A lone phenylalanine sat at one end of the binding site on a universal stress protein from Actinomycetota, and beyond it lay an arginine-rich strand and an acidic helix. The binder facing this mixed surface was an antibody Fv.

Target sequence: MGYRNVIVGTDGSETAELAVRHAAHLALAFGARLTIVTAFAPQPAAPTDIAEVPEDLKWRITDSAAADERAESAQRIAKELGVKDVRRRTSSGDPAAAIIDVAEDTGGDLIVVGSKGMASPSRFVLGSVPNKVSHHTPCDVMIVHTAS

Starting design: VH: DVQLQESGPSLVKPSQTLSLTCSVTGDFSRIGKWSWIRKFPGNRLEYMGYVASSDDTSYNPSLKSRISITRDTSKNQYYLDLNSVTTEDTATYYCANNLRGYWGQGTLVTVSA VL: DIVLTQSPATLSVTPGNSVSLSCRASQSVHENLHWYQQKSHESPRLLIKYADERLSGIPSRFSGSGSGTDFTLSINSVETEDFGMYFCQQSLYQPQTFGGGTKLEIK

Every structure and binding outcome here was computed, with nothing measured in a lab. The prefixes H: and L: mark the antibody's heavy and light chains, each numbered sequentially, and target residues have no prefix.

At the start, the light chain covered that phenylalanine, F40, and met R33, R87, R88 and R89 with acidic side chains. The heavy chain lay against E104 and D105. Each variant was built on the working design, the best one up to that point.

## L:L92->N

L:L92, in CDR-L3, rested against F40. With asparagine there, predicted affinity was higher, and this became the working design. The new residue still touched F40 but also hydrogen-bonded to S64 and T90. An amide of roughly leucine's size probably suited a spot bordered by hydroxyl groups.

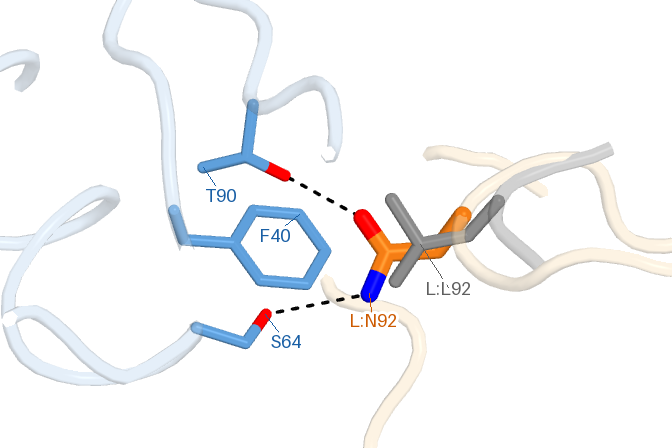
L:L92->N beside F40, S64 and T90, with the old side chain gray, the new one orange and target residues blue. In every panel, a dashed line is a polar contact in that particular model; some don't hold up in repeat predictions, and the text doesn't count them.

## H:K33->F and L:Y50->H

H:K33 in CDR-H1 formed a salt bridge with D105, while L:Y50 in CDR-L2 lay against R89 and T106. The double variant came out far behind in the prediction. It had no reliable bound arrangement, so new contacts could not be read, and either change might have been responsible.

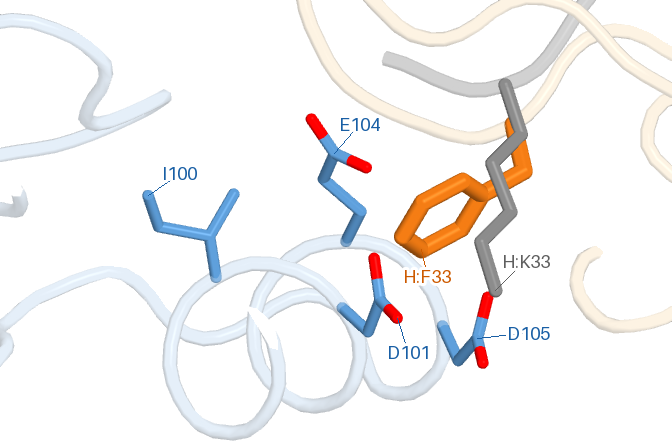
H:K33->F overlaid on the earlier design's pose, near I100, D101, E104 and D105.

## H:R100->H

In CDR-H3, H:R100 only grazed E104, D105 and G107. Histidine left predicted affinity about the same, and arginine stayed. The histidine hydrogen-bonded to the backbone of E104, and L:K49 to that of D105, but these additions brought no evident advantage.

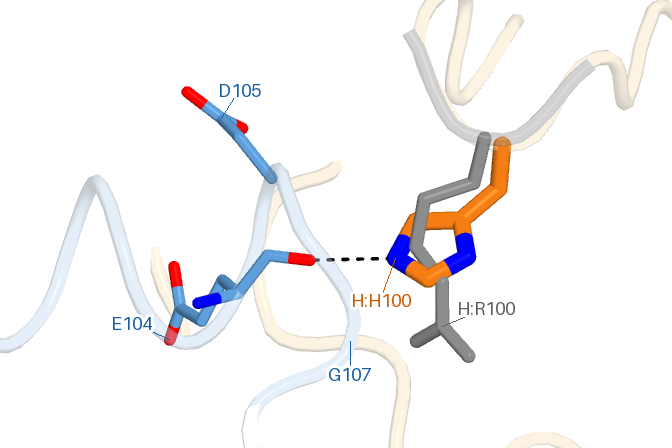
H:R100->H with E104, D105 and G107.

## L:H30->F

L:H30, in CDR-L1, hydrogen-bonded to the side chain and backbone of S64 and touched D68 and T90. The phenylalanine variant was predicted to bind much more weakly. Its ring leaned on S64 and D68 but could form no hydrogen bonds, suggesting that histidine's ring nitrogens mattered more than its bulk.

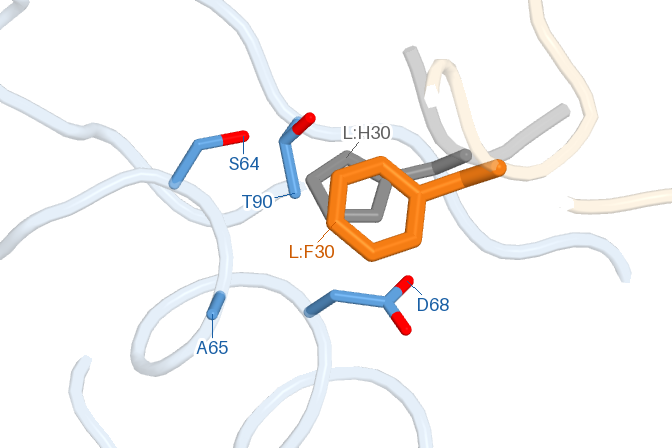
L:H30->F among S64, A65, D68 and T90.

## H:K33->F alone

This time the lysine paired with D105 was replaced by itself. Predicted affinity was far lower, again without a dependable pose. This change was thus enough for a large loss without L:Y50->H, probably because it put an uncharged ring where the acidic helix favored a positive charge.

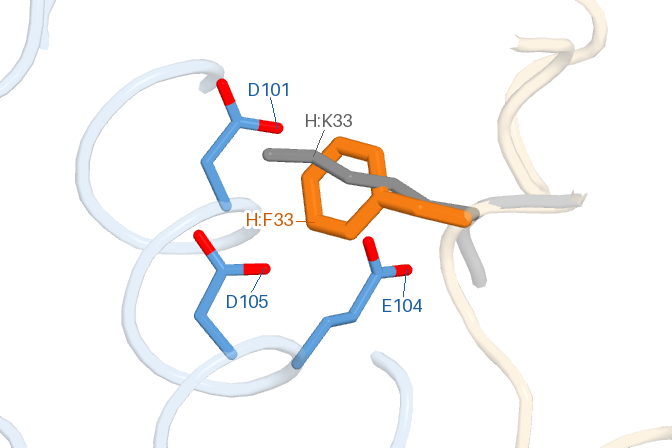
H:K33->F superimposed on the earlier design's pose, beside D101, E104 and D105.

## L:E31->Y

L:E31 had mixed surroundings in CDR-L1: a salt bridge to R88, but also the like charge of D68 nearby. Tyrosine was expected to reduce affinity. It only brushed R88, so losing the salt bridge apparently cost more than relieving the repulsion gained.

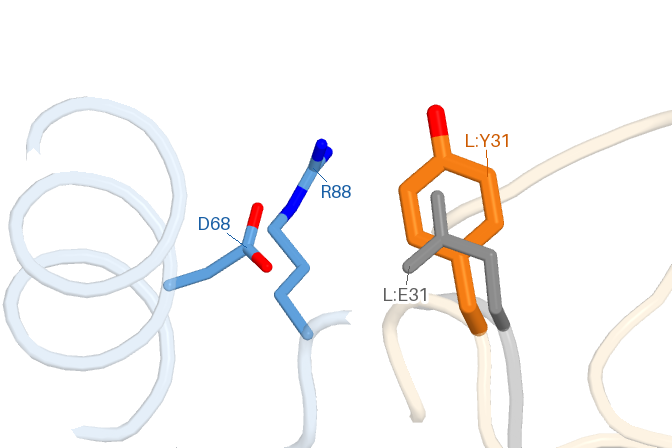
L:E31->Y near D68 and R88.

## L:Y93->D

The ring of L:Y93, in CDR-L3, lay against F40. Aspartate put the variant far behind in the prediction, and its placement on the target became uncertain. A short, charged side chain was probably a poor partner for a hydrophobic ring.

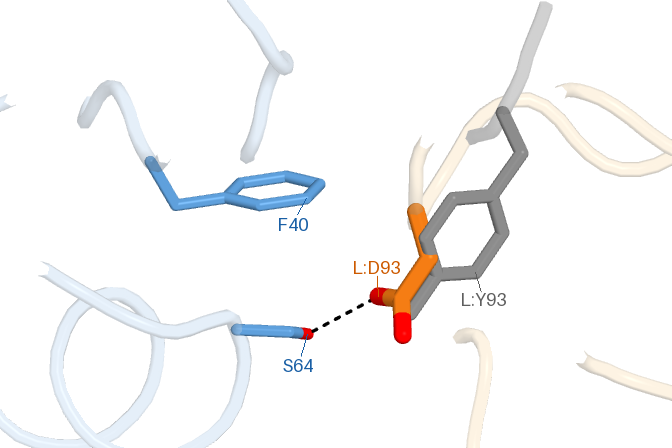
L:Y93->D with F40 and S64.

## L:N92->S

Serine replaced the asparagine that touched F40 and bonded to S64 and T90. Predicted affinity was lower, so asparagine remained. L:S92 used its backbone to hydrogen-bond with the target's S92, and neighboring contacts shifted, but the asparagine's interactions were gone. Serine may have been too short to make them.

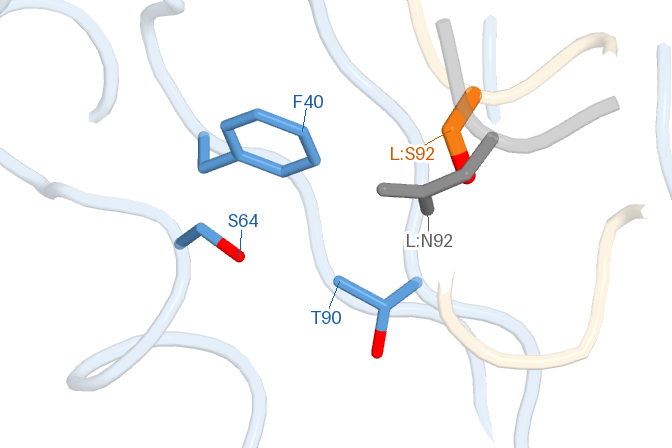
L:N92->S beside F40, S64 and T90.

## H:A52->R

H:A52, in CDR-H2, had no consistent contact with the target. Arginine was expected to enhance affinity and joined the working design. It lay against I100 and formed salt bridges with D101 and E104. Elsewhere, H:R100 and L:K49 gained hydrogen bonds to the helix backbone, and L:Y93 reached P42. Arginine probably helped by spanning a gap and delivering positive charge to the acidic helix.

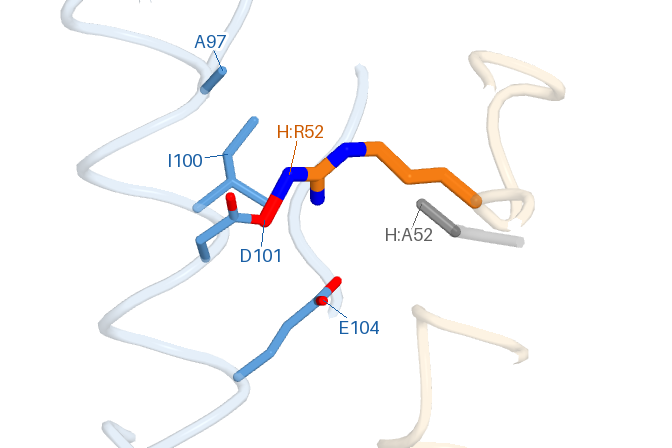
H:A52->R with A97, I100, D101 and E104.

## H:R30->N and L:N92->K

H:R30 in CDR-H1 skimmed G108, D109, P138 and C139, while L:N92 engaged F40, S64 and T90. The variant carrying both changes was predicted to bind far more weakly. H:N30 made no lasting contact. L:K92 paired with D68 and touched T90, but gave up F40 and the asparagine's hydrogen bonds, and L:H30 lost its bond to the S64 backbone. Disruption around S64 was a plausible cause, though neither change was tested alone.

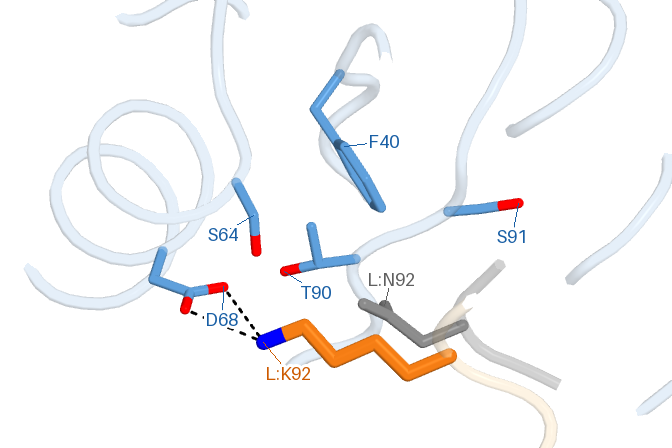
L:N92->K among F40, S64, D68, T90 and S91.

## L:Y93->R

By now L:Y93 touched F40, P42 and S64. Arginine came out behind in the prediction. It kept contact with F40 and P42 and hydrogen-bonded to the P42 backbone, but neighboring L:N92 lost its hold on F40 and S64, and L:H30 left T90. Together with the aspartate result, this suggested that an aromatic ring fitted here better than either charge.

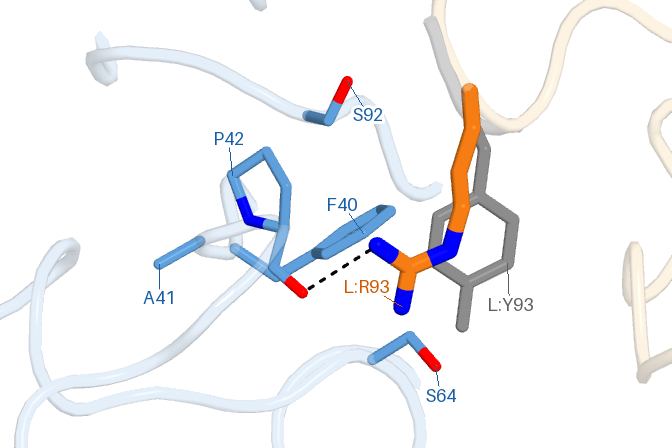
L:Y93->R near the target's F40, A41, P42, S64 and S92.

## L:Y50->F

This change removed the hydroxyl from the tyrosine resting on R89 and T106. Predicted affinity was essentially unchanged, and tyrosine was retained. Phenylalanine kept those contacts and added D105, while H:R100 lost interactions with E104 and D105. The hydroxyl appeared dispensable.

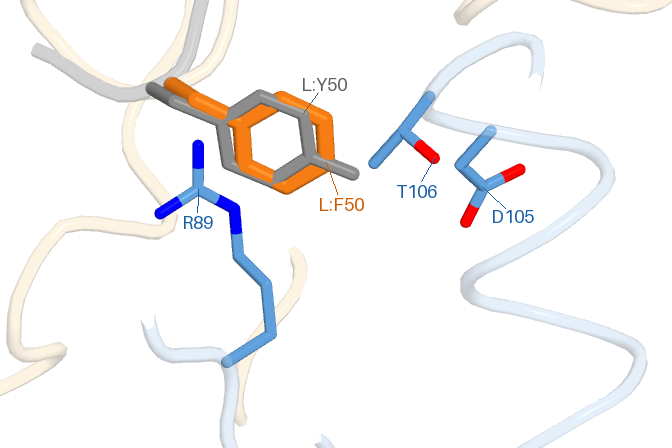
L:Y50->F with R89, D105 and T106.

## H:D56->W and L:Q96->R

Neither H:D56 in CDR-H2 nor L:Q96 in CDR-L3 had a regular partner on the target. The variant was predicted to bind more tightly, and both changes entered the working design.

H:W56 spread across A96, A97, I100 and H136, while L:R96 formed a salt bridge with D105. H:Y50 also gained a hydrogen bond to D101, and the backbones of L:N92 and L:Q94 bonded to the target's S92. Covering a largely nonpolar patch and making the binder more positive near the acidic helix could both have helped, but their contributions could not be separated.

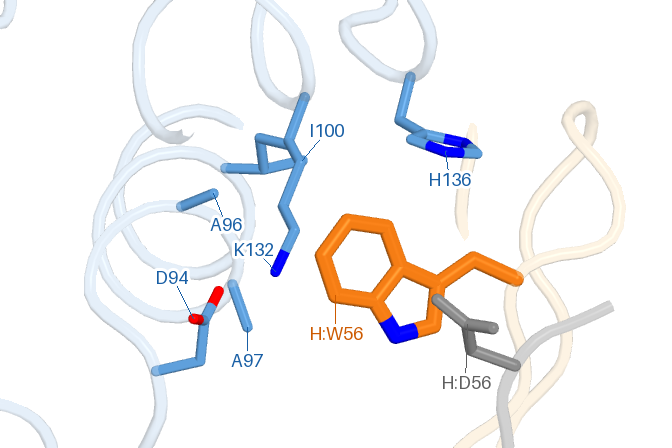
H:D56->W among D94, A96, A97, I100, K132 and H136.

## H:Y50->I

Isoleucine replaced the CDR-H2 tyrosine newly bonded to D101. The variant came out about level in the prediction and was not adopted. H:I50 scarcely reached D101, and H:K33 lost a salt bridge to it, while H:S53 picked up H136 and T137. Gains and losses may have offset each other.

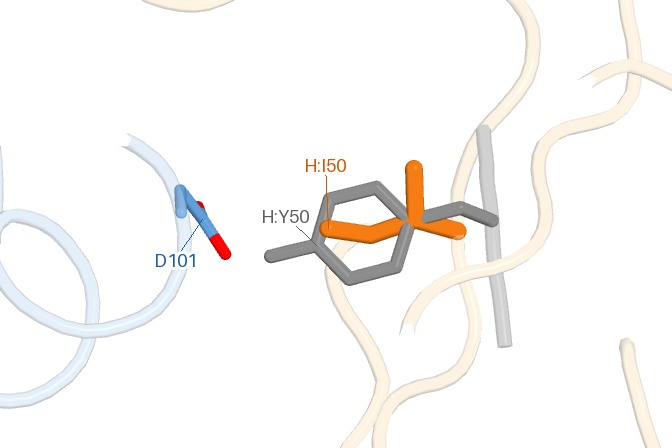
H:Y50->I beside D101.

## H:I31->Y and H:Y50->F

H:I31 in CDR-H1 now only brushed E104, and H:Y50 still bonded to D101. Changing both made little difference to predicted affinity, so neither change was kept. H:Y31 found no stable contact, and H:F50 merely grazed D101. E104 lost hydrogen bonds to the heavy chain but gained a salt bridge with H:K33. Once more, the tyrosine's bond to D101 looked optional.

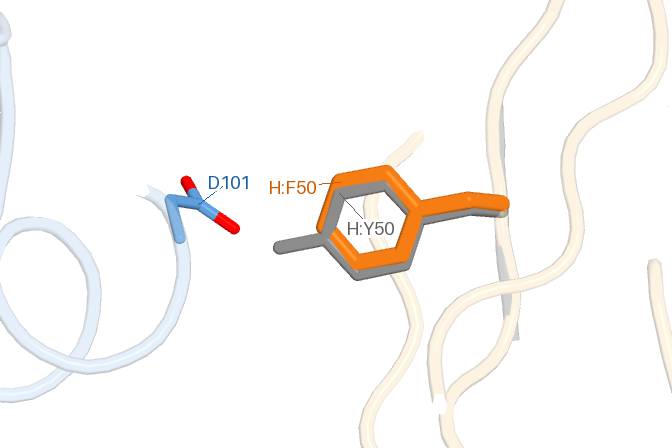
H:Y50->F next to D101.

## L:K49->R

The framework residue L:K49 hydrogen-bonded to the backbone of D105. The arginine variant was predicted to bind about as tightly, and lysine stayed. Arginine made the same bond, suggesting that either long, positive side chain could serve.

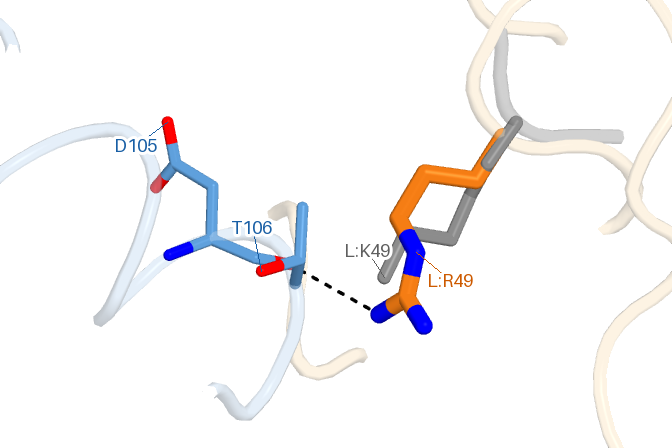
L:K49->R with D105 and T106.

## H:G32->S

H:G32, in CDR-H1, bonded to E104 through its backbone. With serine, predicted affinity held roughly steady, and the change was not carried forward. Serine preserved that bond, added a side-chain bond to E104 and touched P138. Meanwhile H:R100 lost its salt bridge to E104, so one interaction may simply have replaced another.

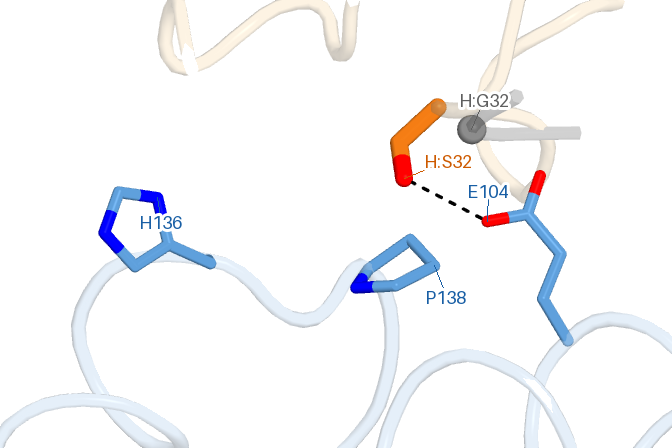
H:G32->S near E104, H136 and P138.

## The resulting design

The best design overall combined L:L92->N, H:A52->R, H:D56->W and L:Q96->R. It came out far ahead of the start in the prediction, with a confidently modelled interface.

Final design: VH: DVQLQESGPSLVKPSQTLSLTCSVTGDFSRIGKWSWIRKFPGNRLEYMGYVRSSDWTSYNPSLKSRISITRDTSKNQYYLDLNSVTTEDTATYYCANNLRGYWGQGTLVTVSA VL: DIVLTQSPATLSVTPGNSVSLSCRASQSVHENLHWYQQKSHESPRLLIKYADERLSGIPSRFSGSGSGTDFTLSINSVETEDFGMYFCQQSNYQPRTFGGGTKLEIK

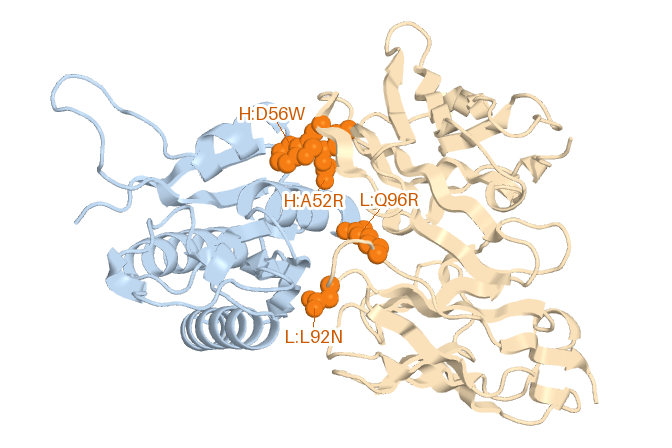
The whole final complex, with the target pale blue, the binder pale orange and side chains that differ from the start as orange spheres.

## What this target wanted

Along the acidic helix bearing D101, E104 and D105, the predictions favored long, positive side chains, notably H:K33 and H:R52. They also favored, as a pair, L:R96 opposite D105 and the broad ring of H:W56 over the patch around I100.

Near F40, they favored an aromatic ring at L:93, with well-fitted hydrogen-bonding groups beside it: L:N92 for S64 and T90, and L:H30 for S64. The target's arginines were met by acids. Glutamate was preferred to tyrosine at L:31, although its R88 salt bridge was absent from the final model, and L:E53, never varied, paired with R33, R87 and R89. Either tyrosine or phenylalanine served at L:50.

The predictions argued against phenylalanine at H:33 or L:30, a charged residue at L:93, and shortening L:N92 to serine. Extra hydrogen bonds to E104 from H:32 or H:100 offered no clear gain in predicted affinity.